User: The target is a Roadblock/LC7 domain-containing protein from Methylococcaceae.

Target sequence: MAMEQINFYLKKFCSDTPDVIGSAVIDIEGVITASVLTHKVDEDLIGGMSSTMLGVGERISSELMDSELDQVYVRSPNGYVMLNAIGHQALLLVLATKQAKLGLLFLEIQRTAEQLQDVYDSLSSLNNDLPSARP

Starting binder: SRLERILDLYEFVKENLKKAEKQIKSWEKKIEEAKEEGKENPAKKDYYEELVELLKFFVKRAKKHLKKVKEKIERIKELIEEEIEKEKKQ

The predicted pose of the binder on its target:
Amino acid sequence: MAMEQINFYLKKFCSDTPDVIGSAVIDIEGVITASVLTHKVDEDLIGGMSSTMLGVGERISSELMDSELDQVYVRSPNGYVMLNAIGHQALLLVLATKQAKLGLLFLEIQRTAEQLQDVYDSLSSLNNDLPSARP
Amino acid sequence: SRLERILDLYEFVKENLKKAEKQIKSWEKKIEEAKEEGKENPAKKDYYEELVELLKFFVKRAKKHLKKVKEKIERIKELIEEEIEKEKKQ
């Protein structure tokens, strides 16, 4: 059910958002939880690299701006790679063409990340019932 | 129901465990492929050596997490059994 919700939100985002090439939900360890990616994308590398890049971005934001990270993006001649945190459990990766209207793209990414965070938050309430102590 | 939510969590964590195990195996295969590419293409030896080290980092990080996920699954199984017992007594 949670996995089905994640797949639904990801698929809907890709279908509804112009100029999106693909997207994925990736956990903080670099393992892909769900993806809408073409066969041209090396999923092995993109998962591990995306989580690492988000972690470096978080450190940069903390050290230089004393802030939590909002997002990281890579701008290239052929388009954009965007990384948004999903709470503290995962990240949303988005690939878009250079024709993308960035204002619209950022709004749709933010909305989708919030929807996905709600799924993870519903699971987190059950995690608090697990017998494990927090420091 | 609470049992339905716990079962949903169980299935989610199990699917993520499977994906993690599959990903680790795929990274391990890619490490071996990168080592061979470095031998076959001396002009790019440094590139492939760096790729191998990056993939090794991914594997190491994921294996540490995988151990924690396996422990979490056992705790969730206990929670399922407890919830079933509560519903039987109602």

Where does the binder sit?

Model: Its two helices cover a site formed by the target's N-terminus, the stretch around E29 to T33, the helix from D44 to T52, and the C-terminal helix and tail. Every structure and binding outcome here is computed, not measured. Each step changes the template, meaning the best binder so far.

User: Is binding preserved in the D8E/K30E variant?

Model: No, predicted binding falls sharply, and no reliable pose emerges. In helix 1, D8 hydrogen-bonds to the backbone of target A2, and K30 forms a salt bridge with target D42. Glutamate at 30 plausibly repels that acidic patch, though D8E may also contribute.

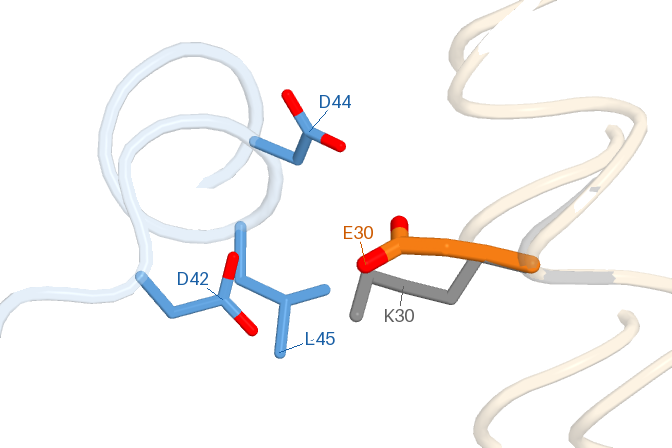
K30E beside target D42, D44 and L45, with the old side chain gray, the new one orange and target residues blue. Dashes in these pictures mark polar contacts in a single prediction; a bond that most other predictions lack is treated as absent in the text.

User: Is F12I/N16L bad news for binding?

Model: Yes, predicted binding suffers badly, again without a dependable pose. Binder F12 nestles among target A2, M3, I6, Y120 and L123, while N16 only grazes M3 and T33. Isoleucine may fill the ring's space poorly, but the changes aren't separated.

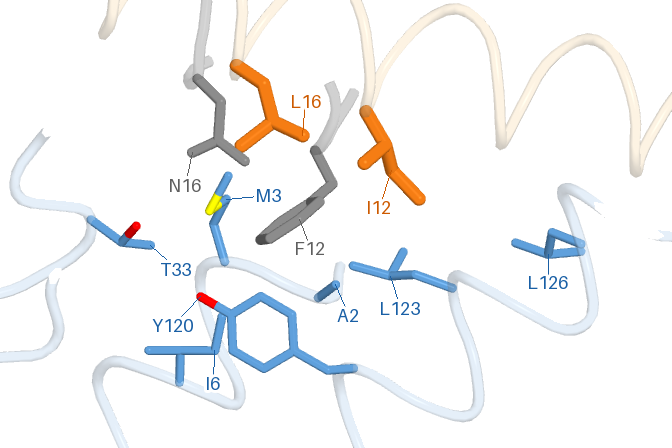
F12I/N16L near target M3, I6, T33, Y120 and L123.

User: Does L9Y/F58W hold the target more firmly?

Model: Yes, much more firmly in the model, and it becomes the template. Y9 keeps leucine's contacts with target L123 and L126 and adds a hydrogen bond to N127. In helix 2, W58 still covers target G48 and M49, but also reaches L45 and hydrogen-bonds to T52. Both rings carry a polar group, which seems to suit these partly polar patches.

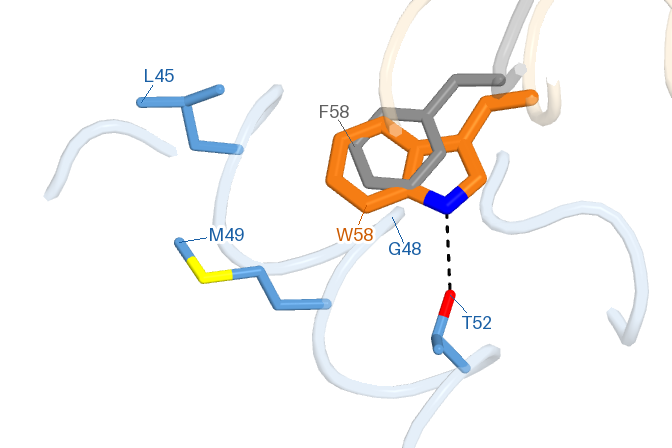
F58W with target L45, G48, M49 and T52.

User: What happens to binding with R5H/S26I?

Model: It likely goes up, so both changes carry forward. H5 trades arginine's hydrogen bond to target S125 for bonds to the side chain and backbone of S122, and binder I6 now meets target L126. I26 lies against target D44, where serine made a hydrogen bond. A closer fit at either position could explain the gain.

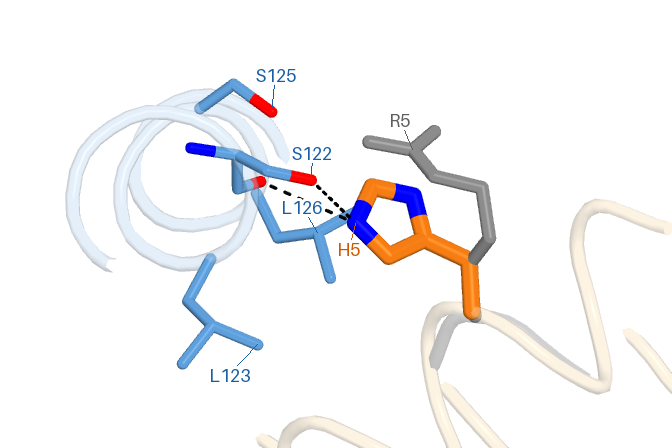
R5H with target S122, S125 and L126.

User: Does binding survive R2Q/R75H intact?

Model: No, predicted binding is reduced. Neutral Q2 gives up the salt bridge to target D129. R75 lies along target L130, P131 and A133, bonding to the P131 backbone, whereas H75 makes no lasting contact, perhaps because it is shorter. Binder H5 also loses its bonds to target S122.

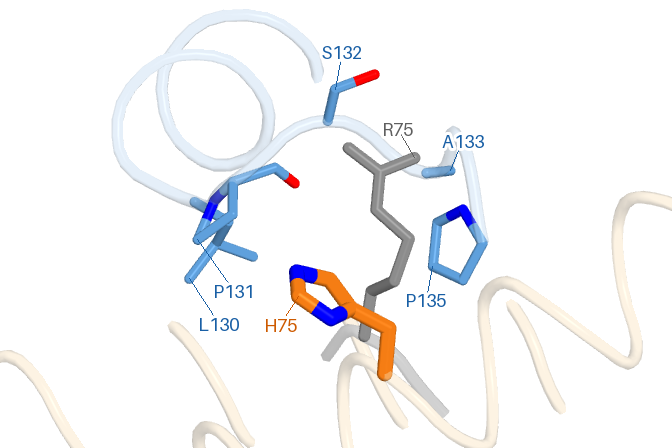
R75H beside target L130, P131 and A133.

User: Does H5M/R61L hurt?

Model: Yes, predicted binding drops steeply. M5 loses the hydrogen bonds to target S122, and L61 loses arginine's bonds to target S51 and the E29 backbone. Both side chains end up skimming the surface, suggesting that hydrophobic bulk is a poor substitute for these polar links.

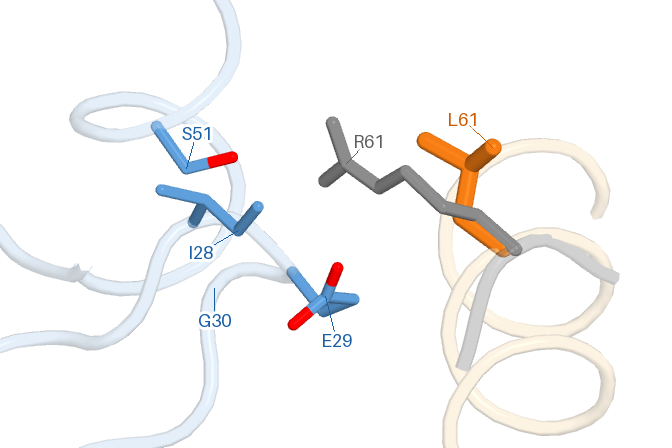
R61L near target I28, E29 and S51.

User: Is the grip any firmer with F12V/N16L?

Model: No, it is modelled as weaker. V12 retains target M3 and L123 but no longer reaches I6 or Y120, and L16 only brushes T33. An underfilled pocket is plausible, although N16L accompanies both substitutions at 12 and could share the blame.

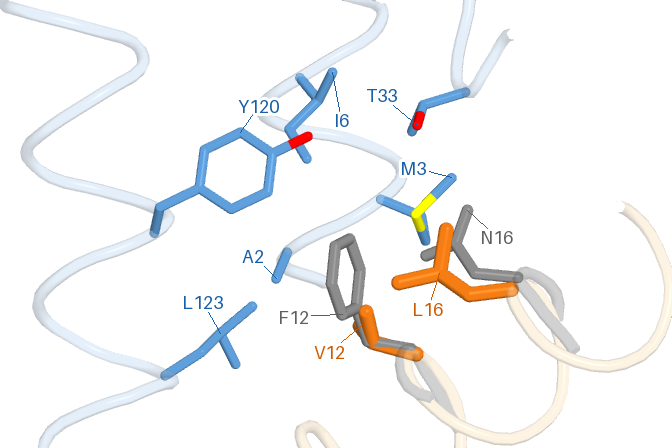
F12V/N16L with target M3, I6, T33, Y120 and L123.

User: Where does Y9W/F12M take binding?

Model: Likely down. W9 spreads onto target L130 but loses tyrosine's hydrogen bond to N127. M12 touches the same residues as phenylalanine, though a flexible chain may fit less snugly than a ring. Touching more of the target need not help.

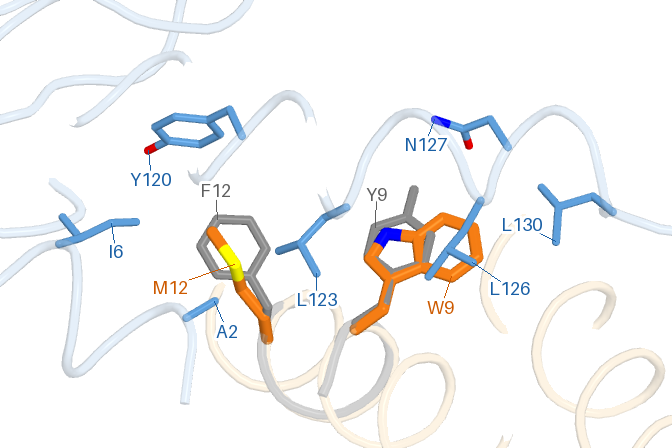
Y9W/F12M among target I6, Y120, L123, N127 and L130.

User: Is binding maintained with Q23K/R75Y?

Model: No, the predicted loss is large. K23 gains a salt bridge to target D44, but Y75 loses hold of the target's tail, and binder H5 releases target S122. As with histidine, a ring at 75 seems unable to replace arginine's reach, though K23 may cost something too.

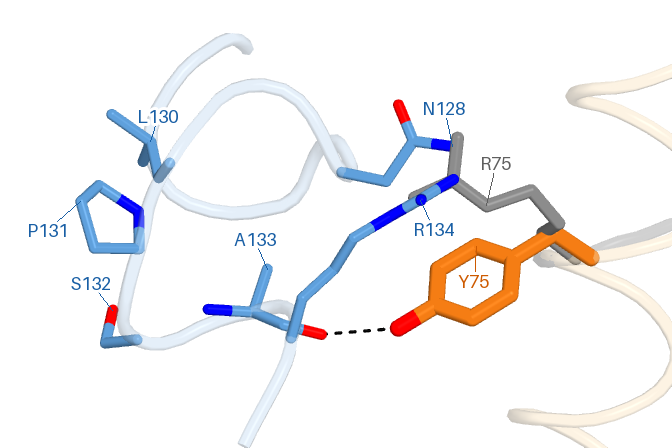
R75Y beside target L130, P131 and A133.

User: Is E11S/E15I a problem for binding?

Model: No, predicted binding rises, making this the template. Position 11 has no stable target contact either way. I15 settles against target M3, which glutamate hardly reaches. A nonpolar partner for methionine is a reasonable explanation, although removing negative charge could also matter.

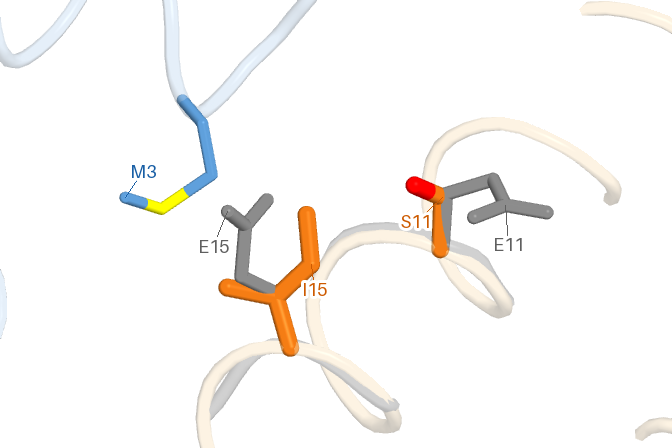
E11S/E15I near target M3.

User: Does K19V/A62V tighten the hold?

Model: No, the computed hold loosens. V19 cannot make lysine's hydrogen bond to the backbone of target T33. V62 gains contact with target E29 and V31, but neighbouring binder R61 loses its bond to the target I28 backbone. The added packing apparently fails to compensate.

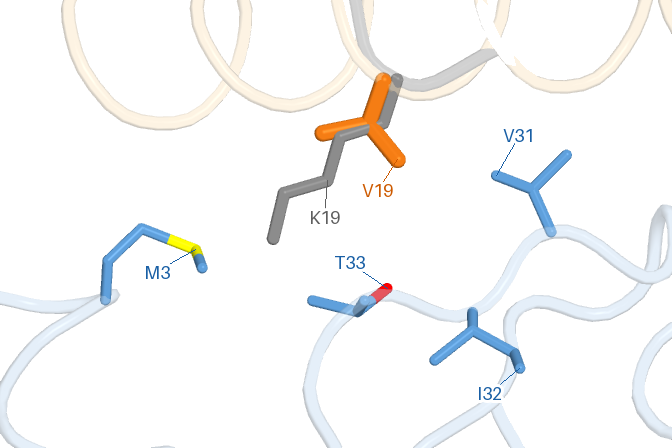
K19V with target V31, I32 and T33.

User: What does D8Y/I26K do?

Model: Binding likely declines. Y8 keeps target M1 but loses A2, including the backbone hydrogen bond. K26 touches target D44 as isoleucine does, without forming a salt bridge, so an opposite charge nearby is no guarantee of pairing.

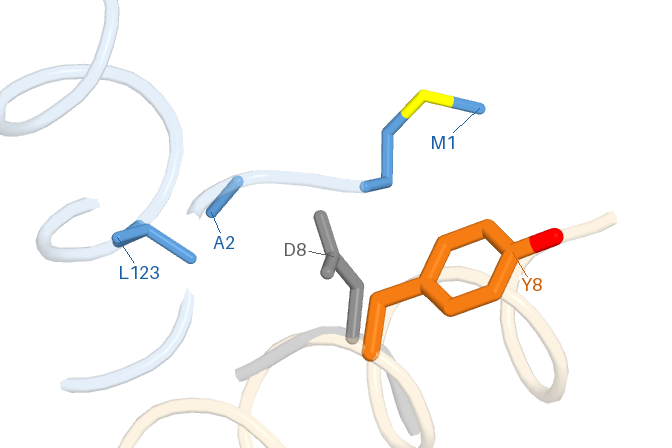
D8Y beside target M1 and A2.

User: Is binding preserved with K30H/I76L?

Model: Yes, essentially preserved in the prediction, so the template stays. H30 exchanges the salt bridge with target D42 for a hydrogen bond to D44, and L76 sits more fully against target L130. Either both changes are tolerated or their effects cancel.

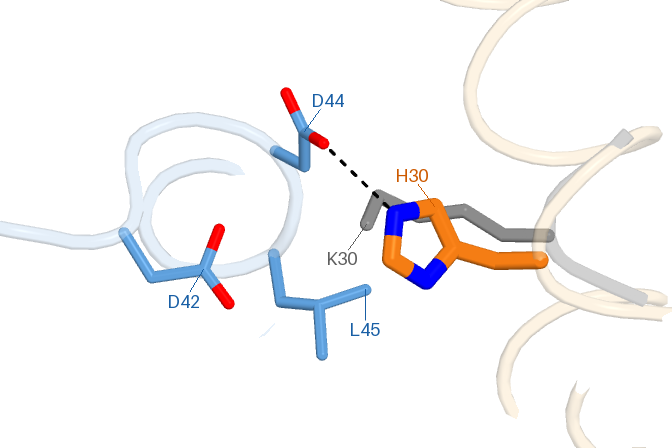
K30H with target D42, D44 and L45.

User: Is A20K/L54M bad news?

Model: No, the predicted effect is neutral, and the template stands. K20 keeps target V31 and adds salt bridges to target D27 and E29, while position 54 loses a marginal contact with target T52. The contacts don't explain why the bridges bring no net gain.

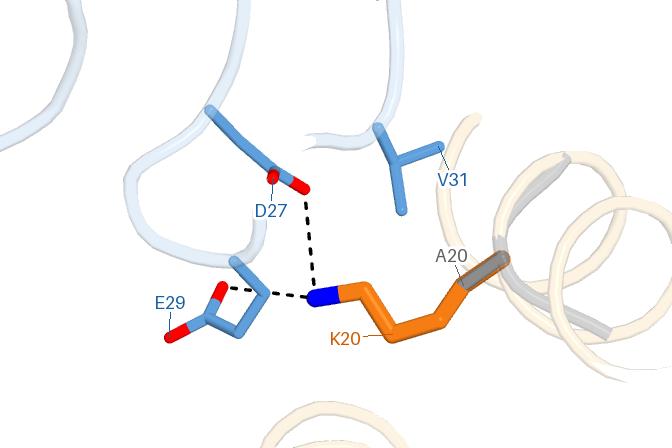
A20K with target D27, E29 and V31.

User: Does Y9R/Q23K bind more firmly?

Model: No, far less firmly in the model. R9 still hydrogen-bonds to target N127 but abandons L123 and L126, suggesting that tyrosine's nonpolar face matters. K23 again pairs with target D44; appearing in both of these large declines, it cannot be cleared.

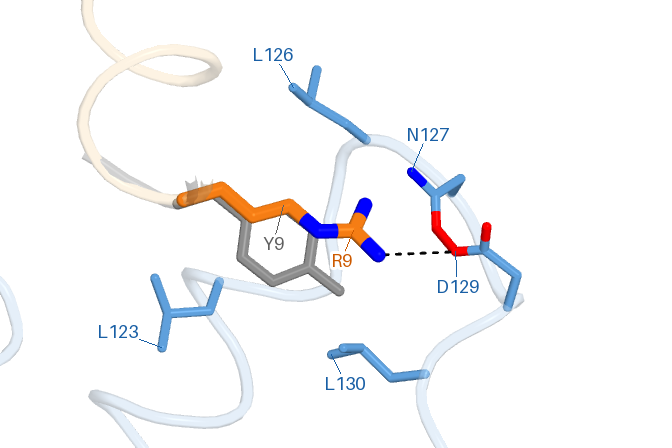
Y9R near target L123, L126 and N127.

User: How does binding respond to K19E/L55Q?

Model: It likely plummets, with no trustworthy pose. Binder K19 bonds to the backbone of target T33, and glutamate, like valine, lacks a side-chain donor. L55 scarcely meets target L45, but a polar replacement might disturb the binder's own packing.

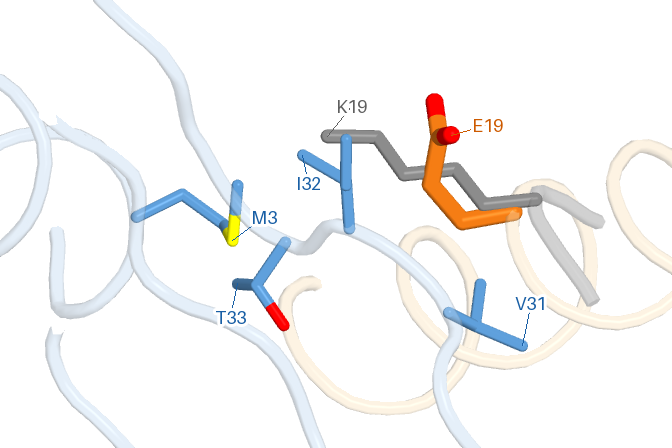
K19E laid onto the template's pose, near target V31, I32 and T33.

User: Does binding hold up with L54A/E78I?

Model: Yes, it is predicted to be about the same, and neither change is kept. A54 loses only a glancing contact with target T52, and I78 rests on target P131 as glutamate does. Both positions appear tolerant.

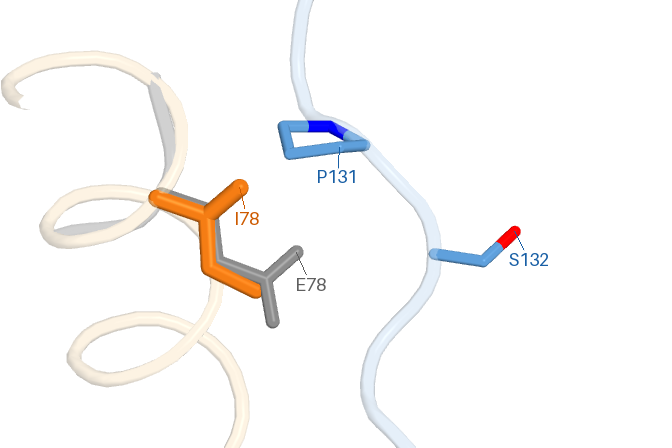
E78I beside target P131 and S132.

User: Does D8K/Q23A harm binding?

Model: Yes, predicted binding weakens. K8, like tyrosine, loses the backbone bond to target A2. A23 retains target V31 but cannot hydrogen-bond to D44. Either loss could matter, and binder K19 also lets go of the target T33 backbone.

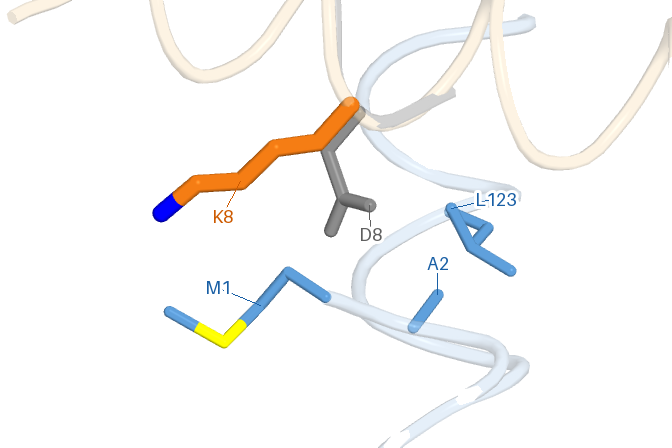
D8K beside target M1 and A2.

User: Which design is best overall?

Model: The template carrying R5H/L9Y/E11S/E15I/S26I/F58W. It is predicted to bind far better than the start, with a confidently modelled interface.

Final binder: SRLEHILDYYSFVKINLKKAEKQIKIWEKKIEEAKEEGKENPAKKDYYEELVELLKFWVKRAKKHLKKVKEKIERIKELIEEEIEKEKKQ

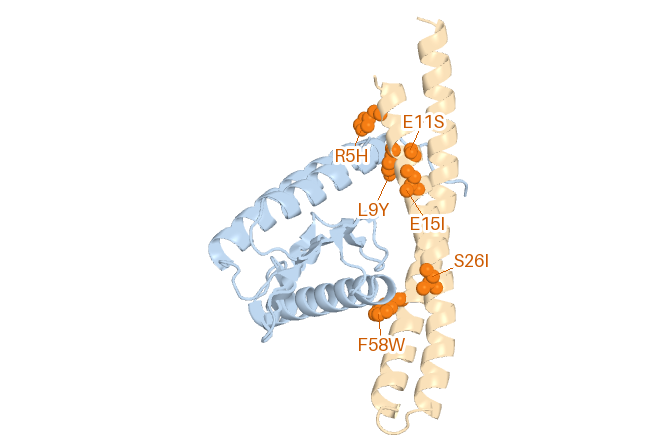
The final complex, with the target pale blue, the binder pale orange and side chains differing from the start as orange spheres.

User: So what does this target want from a binder?

Model: The predictions favor nonpolar packing edged with well-placed hydrogen bonds, though paired changes leave individual credit uncertain. On binder helix 1, they favor F12 in the pocket of target M3, I6, Y120 and L123, nonpolar I15 against target M3, and Y9 covering target L123 and L126 while bonding to N127. On helix 2, they favor W58 across target L45, G48 and M49, bonding to T52.

Around these, the favored polar links run from binder H5 to target S122, D8 to A2, K19 to T33, and Q23 to D44. Binder R2, R61 and R75 reach target D129, E29 and P131, respectively. By the target's acidic D42 and D44, binder position 26 accommodates isoleucine, and 30 takes lysine or histidine. Binder positions 20, 54, 76 and 78 look tolerant.

The predictions argue against acids at binder positions 19 or 30, smaller or more flexible residues at 12, arginine at 9, rings at 75, and trading established hydrogen bonds for bulk or an extra salt bridge.